The binder covers a surface of the DUF2513 domain-containing protein from Pseudomonas that is built mainly from strands and their adjoining loops. One stretch offers leucines and backbone groups beside an acidic loop, while another offers small residues near a glutamine and a tryptophan. All structures and effects on binding here are predicted by a model, with no assay behind them.

Target sequence: MKRDMDVIRQILLALDEDGVLLLTGVDGMDKDVFCFHAQLLLEAGLAEGALGSKNRGYPASAQLWRLTWEGFDFAATIREETLWKKAKDVILKPSASWSFGLLREYLKTEMARKLPGLEQIL

Starting minibinder, 94 residues: GHERAKEILARMGVSEDWLTPEGFSRGFKVTPRQNEALSDEELEAILRYLEYLRQEAREAEPPDEERRDQREMFINVLEKLIEAVRREQRRQRQ

This is the structural model for those sequences.
Amino acid sequence: MKRDMDVIRQILLALDEDGVLLLTGVDGMDKDVFCFHAQLLLEAGLAEGALGSKNRGYPASAQLWRLTWEGFDFAATIREETLWKKAKDVILKPSASWSFGLLREYLKTEMARKLPGLEQIL
Amino acid sequence: GHERAKEILARMGVSEDWLTPEGFSRGFKVTPRQNEALSDEELEAILRYLEYLRQEAREAEPPDEERRDQREMFINVLEKLIEAVRREQRRQRQ
């Protein structure tokens, strides 16, 4: 199974909803897909949680408790659908070499460019 | 016995169907109750129900490693919820 950034986005946005104390899955998401990506979110320092025993190199169960500081920042940049689609077209293209760091900086820069008043300074 | 606790948890976004070893993977959302604070009696009812579920899960005999892991993670969910209820009880006593 490979990392899917659309899945990462779905999980982060579900965890970012008001009042969420605990997330153990997402509606319509296969359990294996959720658990694989939950492990990646913990490894990336975007969320806190617990992982069950591994069956095939990823956990058989997972629970996410909250976003980290970095997780909140990243969730804010990926929330807007148009910006996310642009990031996928520009950064996540299959033929392009990219890193999570490059993606984060791109999203931060594009979001800052769209803020009212900042356009007058730039 | 536990019907009041189930009703309160459902209003908080925790469905009875999800409070099982098989169901917890569907995800829980717990939201603050902005219009109503839970009474000490209501918190105690929820606590007793969660402790009952935890004890029942601890006494289960899972048939394989997958079910044992599922049970252990479910117990962890219950412990997080129990901690949240006890934290609220302590807050109200201050």

The starting design is the first running best, and each round tests one replacement against the running best.

## Round 1: D69->R

Binder D69, in the fourth helix, lies against target G52 and S53 and hydrogen-bonds to the backbone and side chain of S53. With D69->R, predicted affinity falls. The variant has no reliable bound position. Arginine is longer and oppositely charged, and probably cannot reproduce the bonds that aspartate accepts.

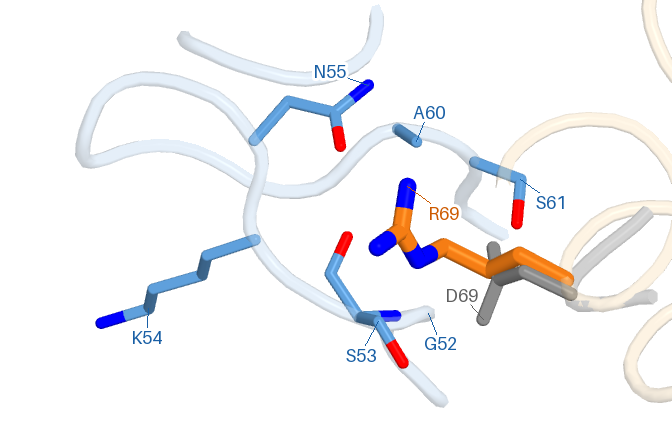
D69->R near target G52 and S53, laid onto the earlier pose, with the old side chain gray, the new one orange and target residues blue. Dashes in these pictures mark polar contacts in a single prediction; the description keeps to bonds found in a majority of the models.

## Round 2: L81->F

L81->F enlarges a binder residue on the same helix that has no consistent target contact. The predicted effect is negative. The model cannot place this variant with certainty, and no lost contact explains why, although the ring may be too bulky.

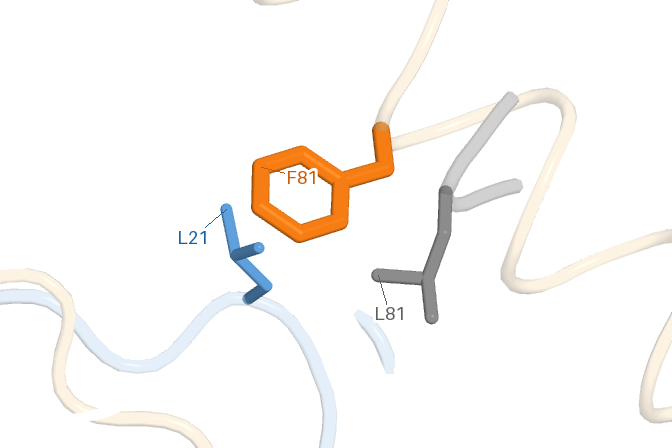
L81->F beside target L21.

## Round 3: V77->N

Binder V77, one turn earlier, rests on target L22. V77->N is predicted to destabilize the complex. No clear binding arrangement emerges, plausibly because a polar amide is a poor partner for leucine's hydrocarbon side chain.

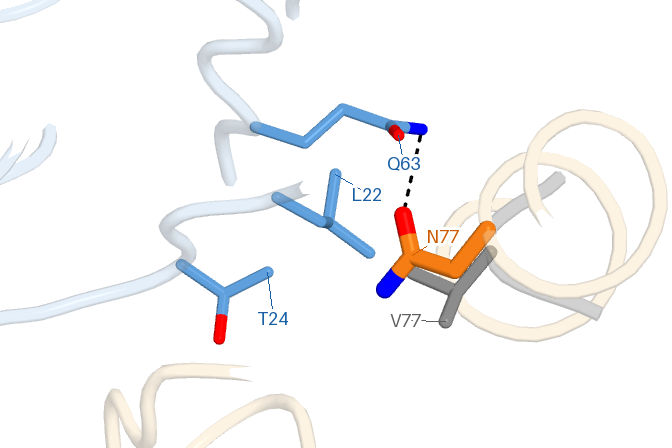
V77->N with target L22, T24 and Q63.

## Round 4: N76->R

Neighboring binder N76 only grazes target A50, Q63 and W65. N76->R is expected to reduce affinity. The new contacts are uncertain, but a long, charged side chain may be hard to accommodate against these strands.

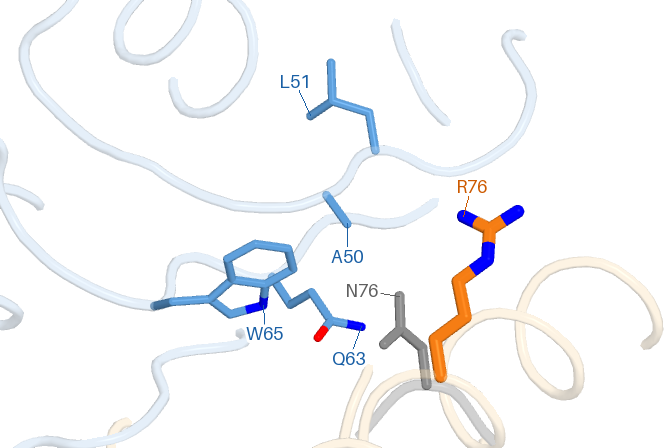
N76->R laid onto the earlier pose, near target A50, Q63 and W65.

## Round 5: M73->A

Binder M73 reaches from the fourth helix to target A50, L51, G52, A62 and Q63, and its backbone hydrogen-bonds to Q63. Predicted affinity falls with M73->A. The variant's placement is unresolved, and alanine's lone methyl group probably leaves much of this patch uncovered.

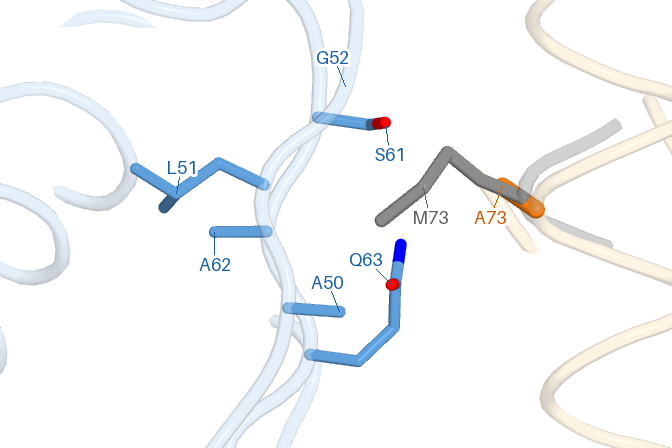
M73->A among target A50, L51, G52, A62 and Q63.

## Round 6: K80->M

K80->M removes a charge from the binder's fourth helix, where lysine lies against target W65. The predicted effect is negative, and no dependable complex emerges. Methionine keeps a long, flexible chain, so the loss may involve the charge, which can interact favorably with an aromatic ring.

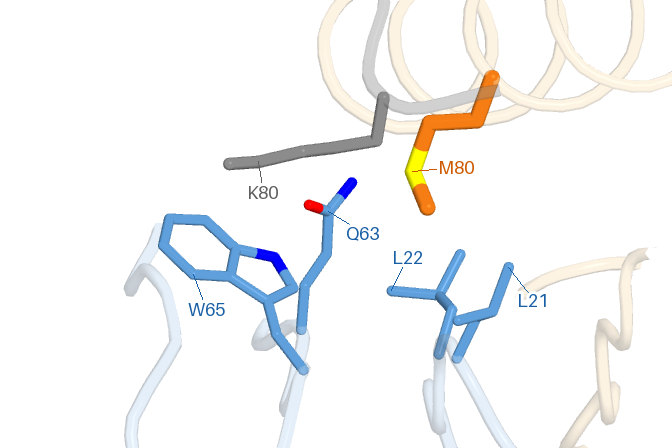
K80->M near target L21, L22, Q63 and W65.

## Round 7: M73->Y

M73->Y puts a ring where the binder's methionine meets target A50 to G52, A62 and Q63. The replacement is expected to reduce affinity. Its bound geometry is unclear, but rigid tyrosine probably cannot follow the surface as methionine does.

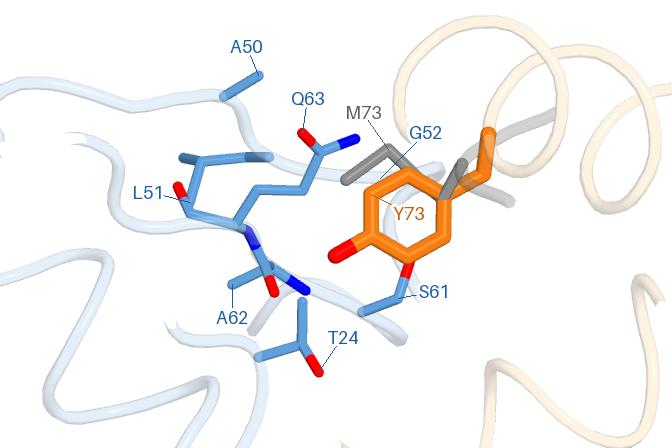
M73->Y with target A50, L51, G52, A62 and Q63.

## Round 8: N76->L

N76->L replaces the binder amide that skims target A50, Q63 and W65 with a similarly sized hydrocarbon. Predicted affinity rises, and the variant becomes the running best. Leucine only brushes target A50 and Q63, so added contact does not explain the gain. It may suit partial burial better than asparagine or arginine, and it favors a helix more than asparagine does.

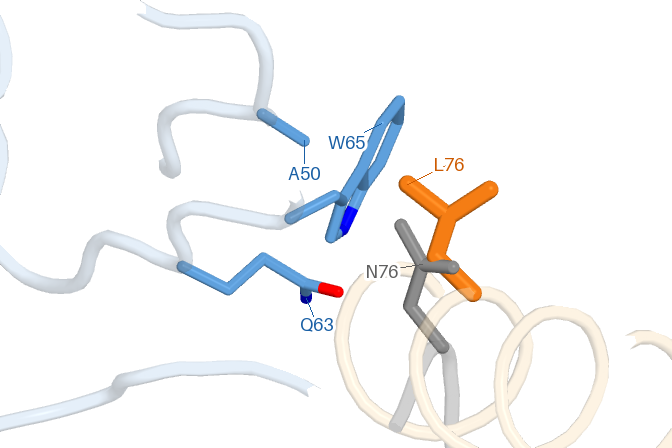
N76->L beside target A50, Q63 and W65.

## Round 9: D69->G

D69->G removes the binder side chain that touches target G52 and hydrogen-bonds to S53. Predicted affinity falls sharply, and the model finds no settled placement. Glycine cannot make those side-chain bonds and may also loosen the helix.

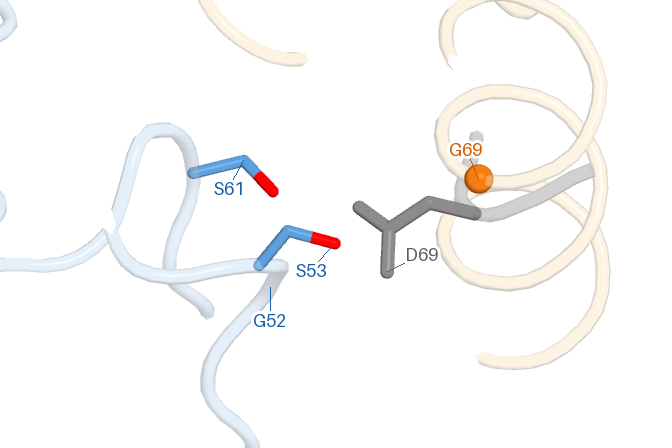
D69->G near target G52, S53 and S61.

## Round 10: V30->S

V30, on the binder's strand, sits against target L21. V30->S is predicted to destabilize the complex greatly. The resulting contacts are uncertain, but small, polar serine probably gives up nonpolar packing along with valine's preference for a strand.

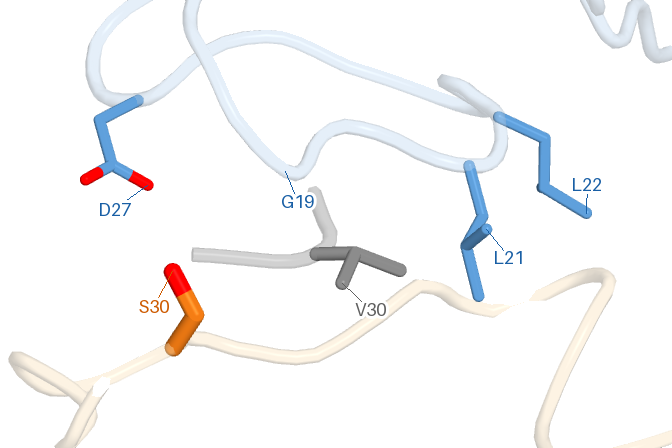
V30->S laid onto the earlier pose, near target G19, L21 and L22.

## Round 11: D69->A

D69->A leaves a methyl group where the binder's aspartate engages target G52 and S53. The predicted effect is strongly negative, with no well-defined complex. Because alanine suits helices, flexibility alone is an unlikely explanation at this position. Arginine, glycine and alanine all lack the carboxylate, which points to its hydrogen bonds.

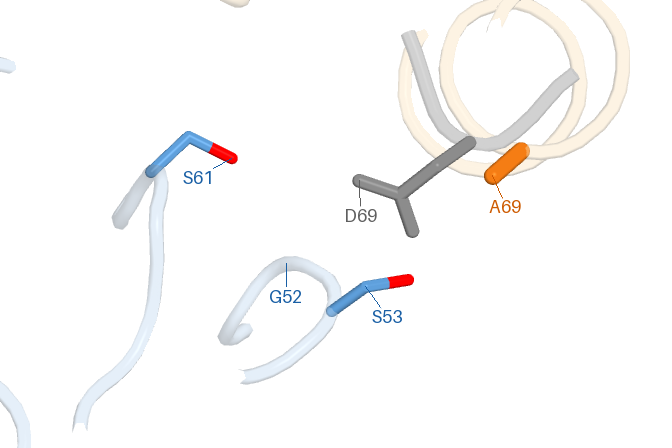
D69->A with target G52, S53 and S61.

## Round 12: F24->E

In the running best, binder loop residue F24 makes only glancing contact with target T24 and Q63. F24->E is expected to reduce affinity greatly. The variant cannot be placed reliably, and such light contacts hardly explain the loss. The ring may support its own loop, or glutamate may be repelled by target E17 and D18.

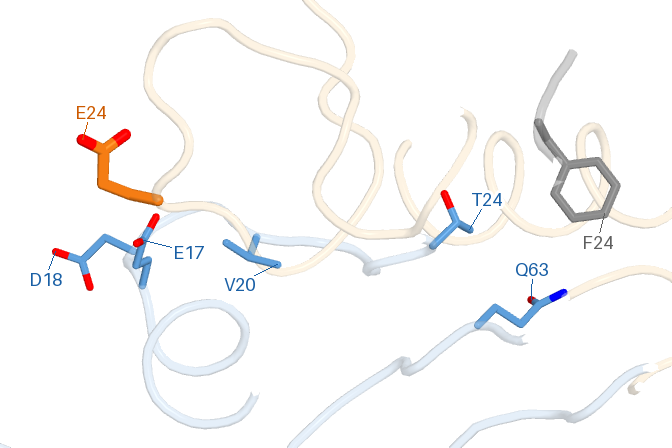
F24->E laid onto the earlier pose, with target E17, D18, T24 and Q63.

## Round 13: P32->R

P32, in the binder's second helix, touches target G19. P32->R is predicted to stabilize the complex and joins N76->L in the running best. Binder R32 lies against target G19 and L21 and forms a backbone-to-backbone hydrogen bond with G19, while binder L81 gains contact with target L22. Proline has no backbone NH to donate, so supplying one may account for the benefit.

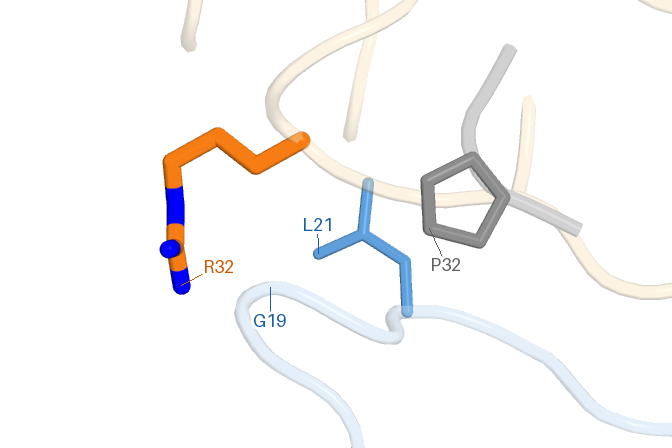
P32->R near target G19 and L21, with the old binder laid onto the new pose.

## Round 14: F28->I

Binder loop residue F28 leans on target L22 and hydrogen-bonds through its backbone to target T24. With F28->I, predicted affinity falls steeply. No trustworthy bound structure results. Shorter, branched isoleucine may lose the ring's packing and disturb the backbone pairing.

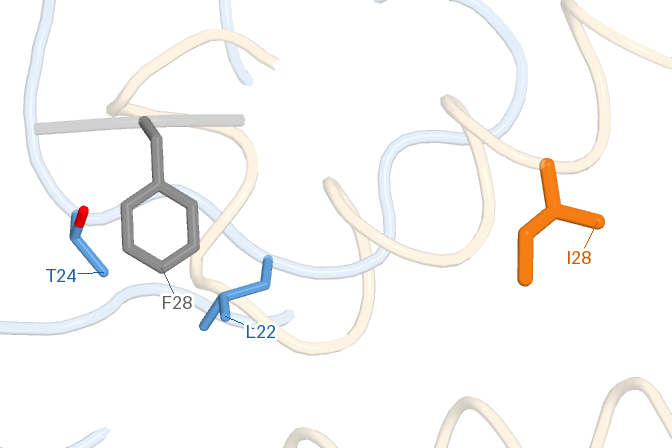
F28->I laid onto the earlier pose, beside target L22 and T24.

## Round 15: M73->A

M73->A returns in a binder carrying L76 and R32, where the methionine touches target S61 as well as its earlier partners. The predicted effect is strongly negative, and the placement is again uncertain. Gains elsewhere apparently cannot make up for uncovering this patch.

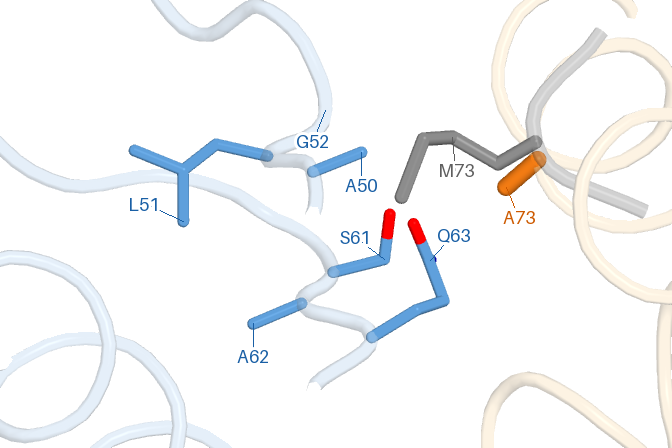
M73->A among target A50 to G52 and S61 to Q63.

## Round 16: W18->H

W18->H puts a smaller, more polar ring at a binder loop position with no lasting target contact. It is expected to enhance affinity greatly and enters the running best. Histidine makes no consistent target contact either, although binder F28 now also packs against target T24. The effect is probably indirect, perhaps through a shift in the loop, but the contacts do not explain its size.

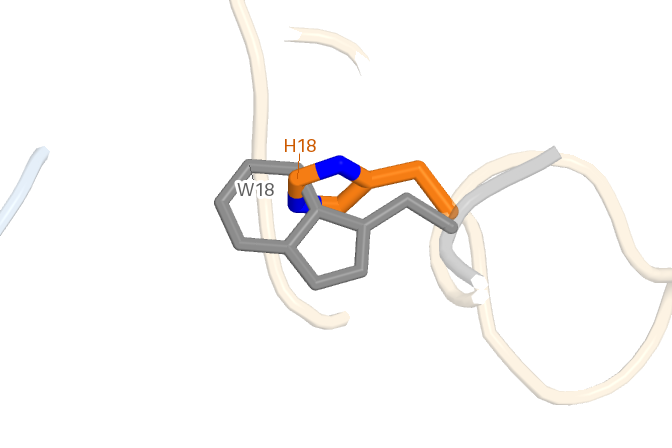
W18->H, with no target residue close enough to be drawn.

## Round 17: M73->L

Binder M73 spans target A50 to G52 and S61 to Q63. M73->L, which preserves nonpolar character and roughly preserves size, is predicted to destabilize the complex severely. Leucine retains contact with target A50, L51 and G52 and the backbone hydrogen bond to Q63, but loses packing against S61, A62 and Q63. Taken with alanine and tyrosine, this suggests that the site needs methionine's slender reach.

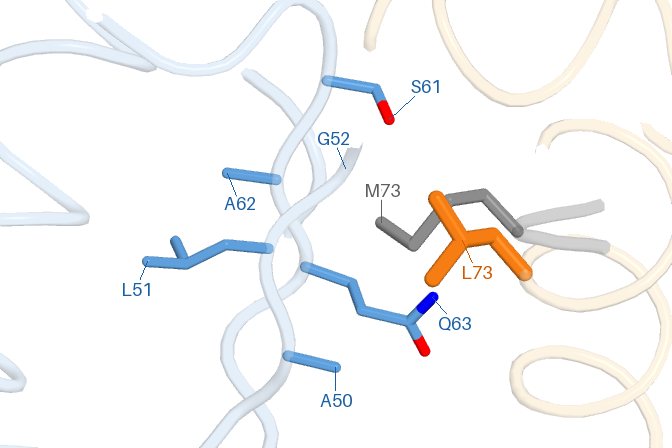
M73->L among target A50 to G52 and S61 to Q63.

## What the predictions favor

The best design overall carries N76->L, P32->R and W18->H. Its modelled interface is well defined, and its predicted affinity is far above that of the start.

Final sequence: GHERAKEILARMGVSEDHLTPEGFSRGFKVTRRQNEALSDEELEAILRYLEYLRQEAREAEPPDEERRDQREMFILVLEKLIEAVRREQRRQRQ

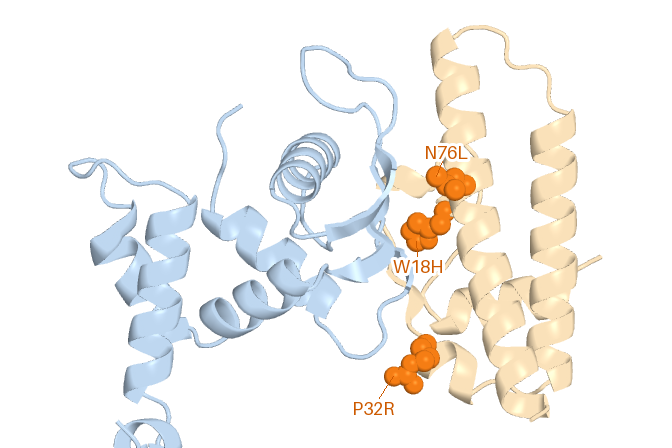
The whole final complex, with the target pale blue, the binder pale orange and side chains that differ from the start as orange spheres.

On the binder's fourth helix, the predictions favor aspartate at 69 to hydrogen-bond with target S53, and methionine at 73 to span the patch around target A50 and A62. Beside these they favor moderately sized nonpolar residues at binder 76, 77 and 81, and lysine at 80 against target W65. In the final model, binder L76 rests on target Q63 and W65.

Along target E17 to T24, they favor backbone pairing supported by nonpolar side chains, with phenylalanine at binder 24 and 28 and valine at 30. Positive residues suit the acidic loop: in the final model, binder K29 forms a salt bridge with target E17, and binder R32 with target D18. Away from the interface, histidine is preferred to tryptophan at binder 18.

The predictions argue against removing the binder's carboxylate at 69 or its charge at 80, and against a short, branched or aromatic side chain at 73. They also disfavor polar replacements at 24, 30 and 77, isoleucine at 28, arginine at 76 and phenylalanine at 81.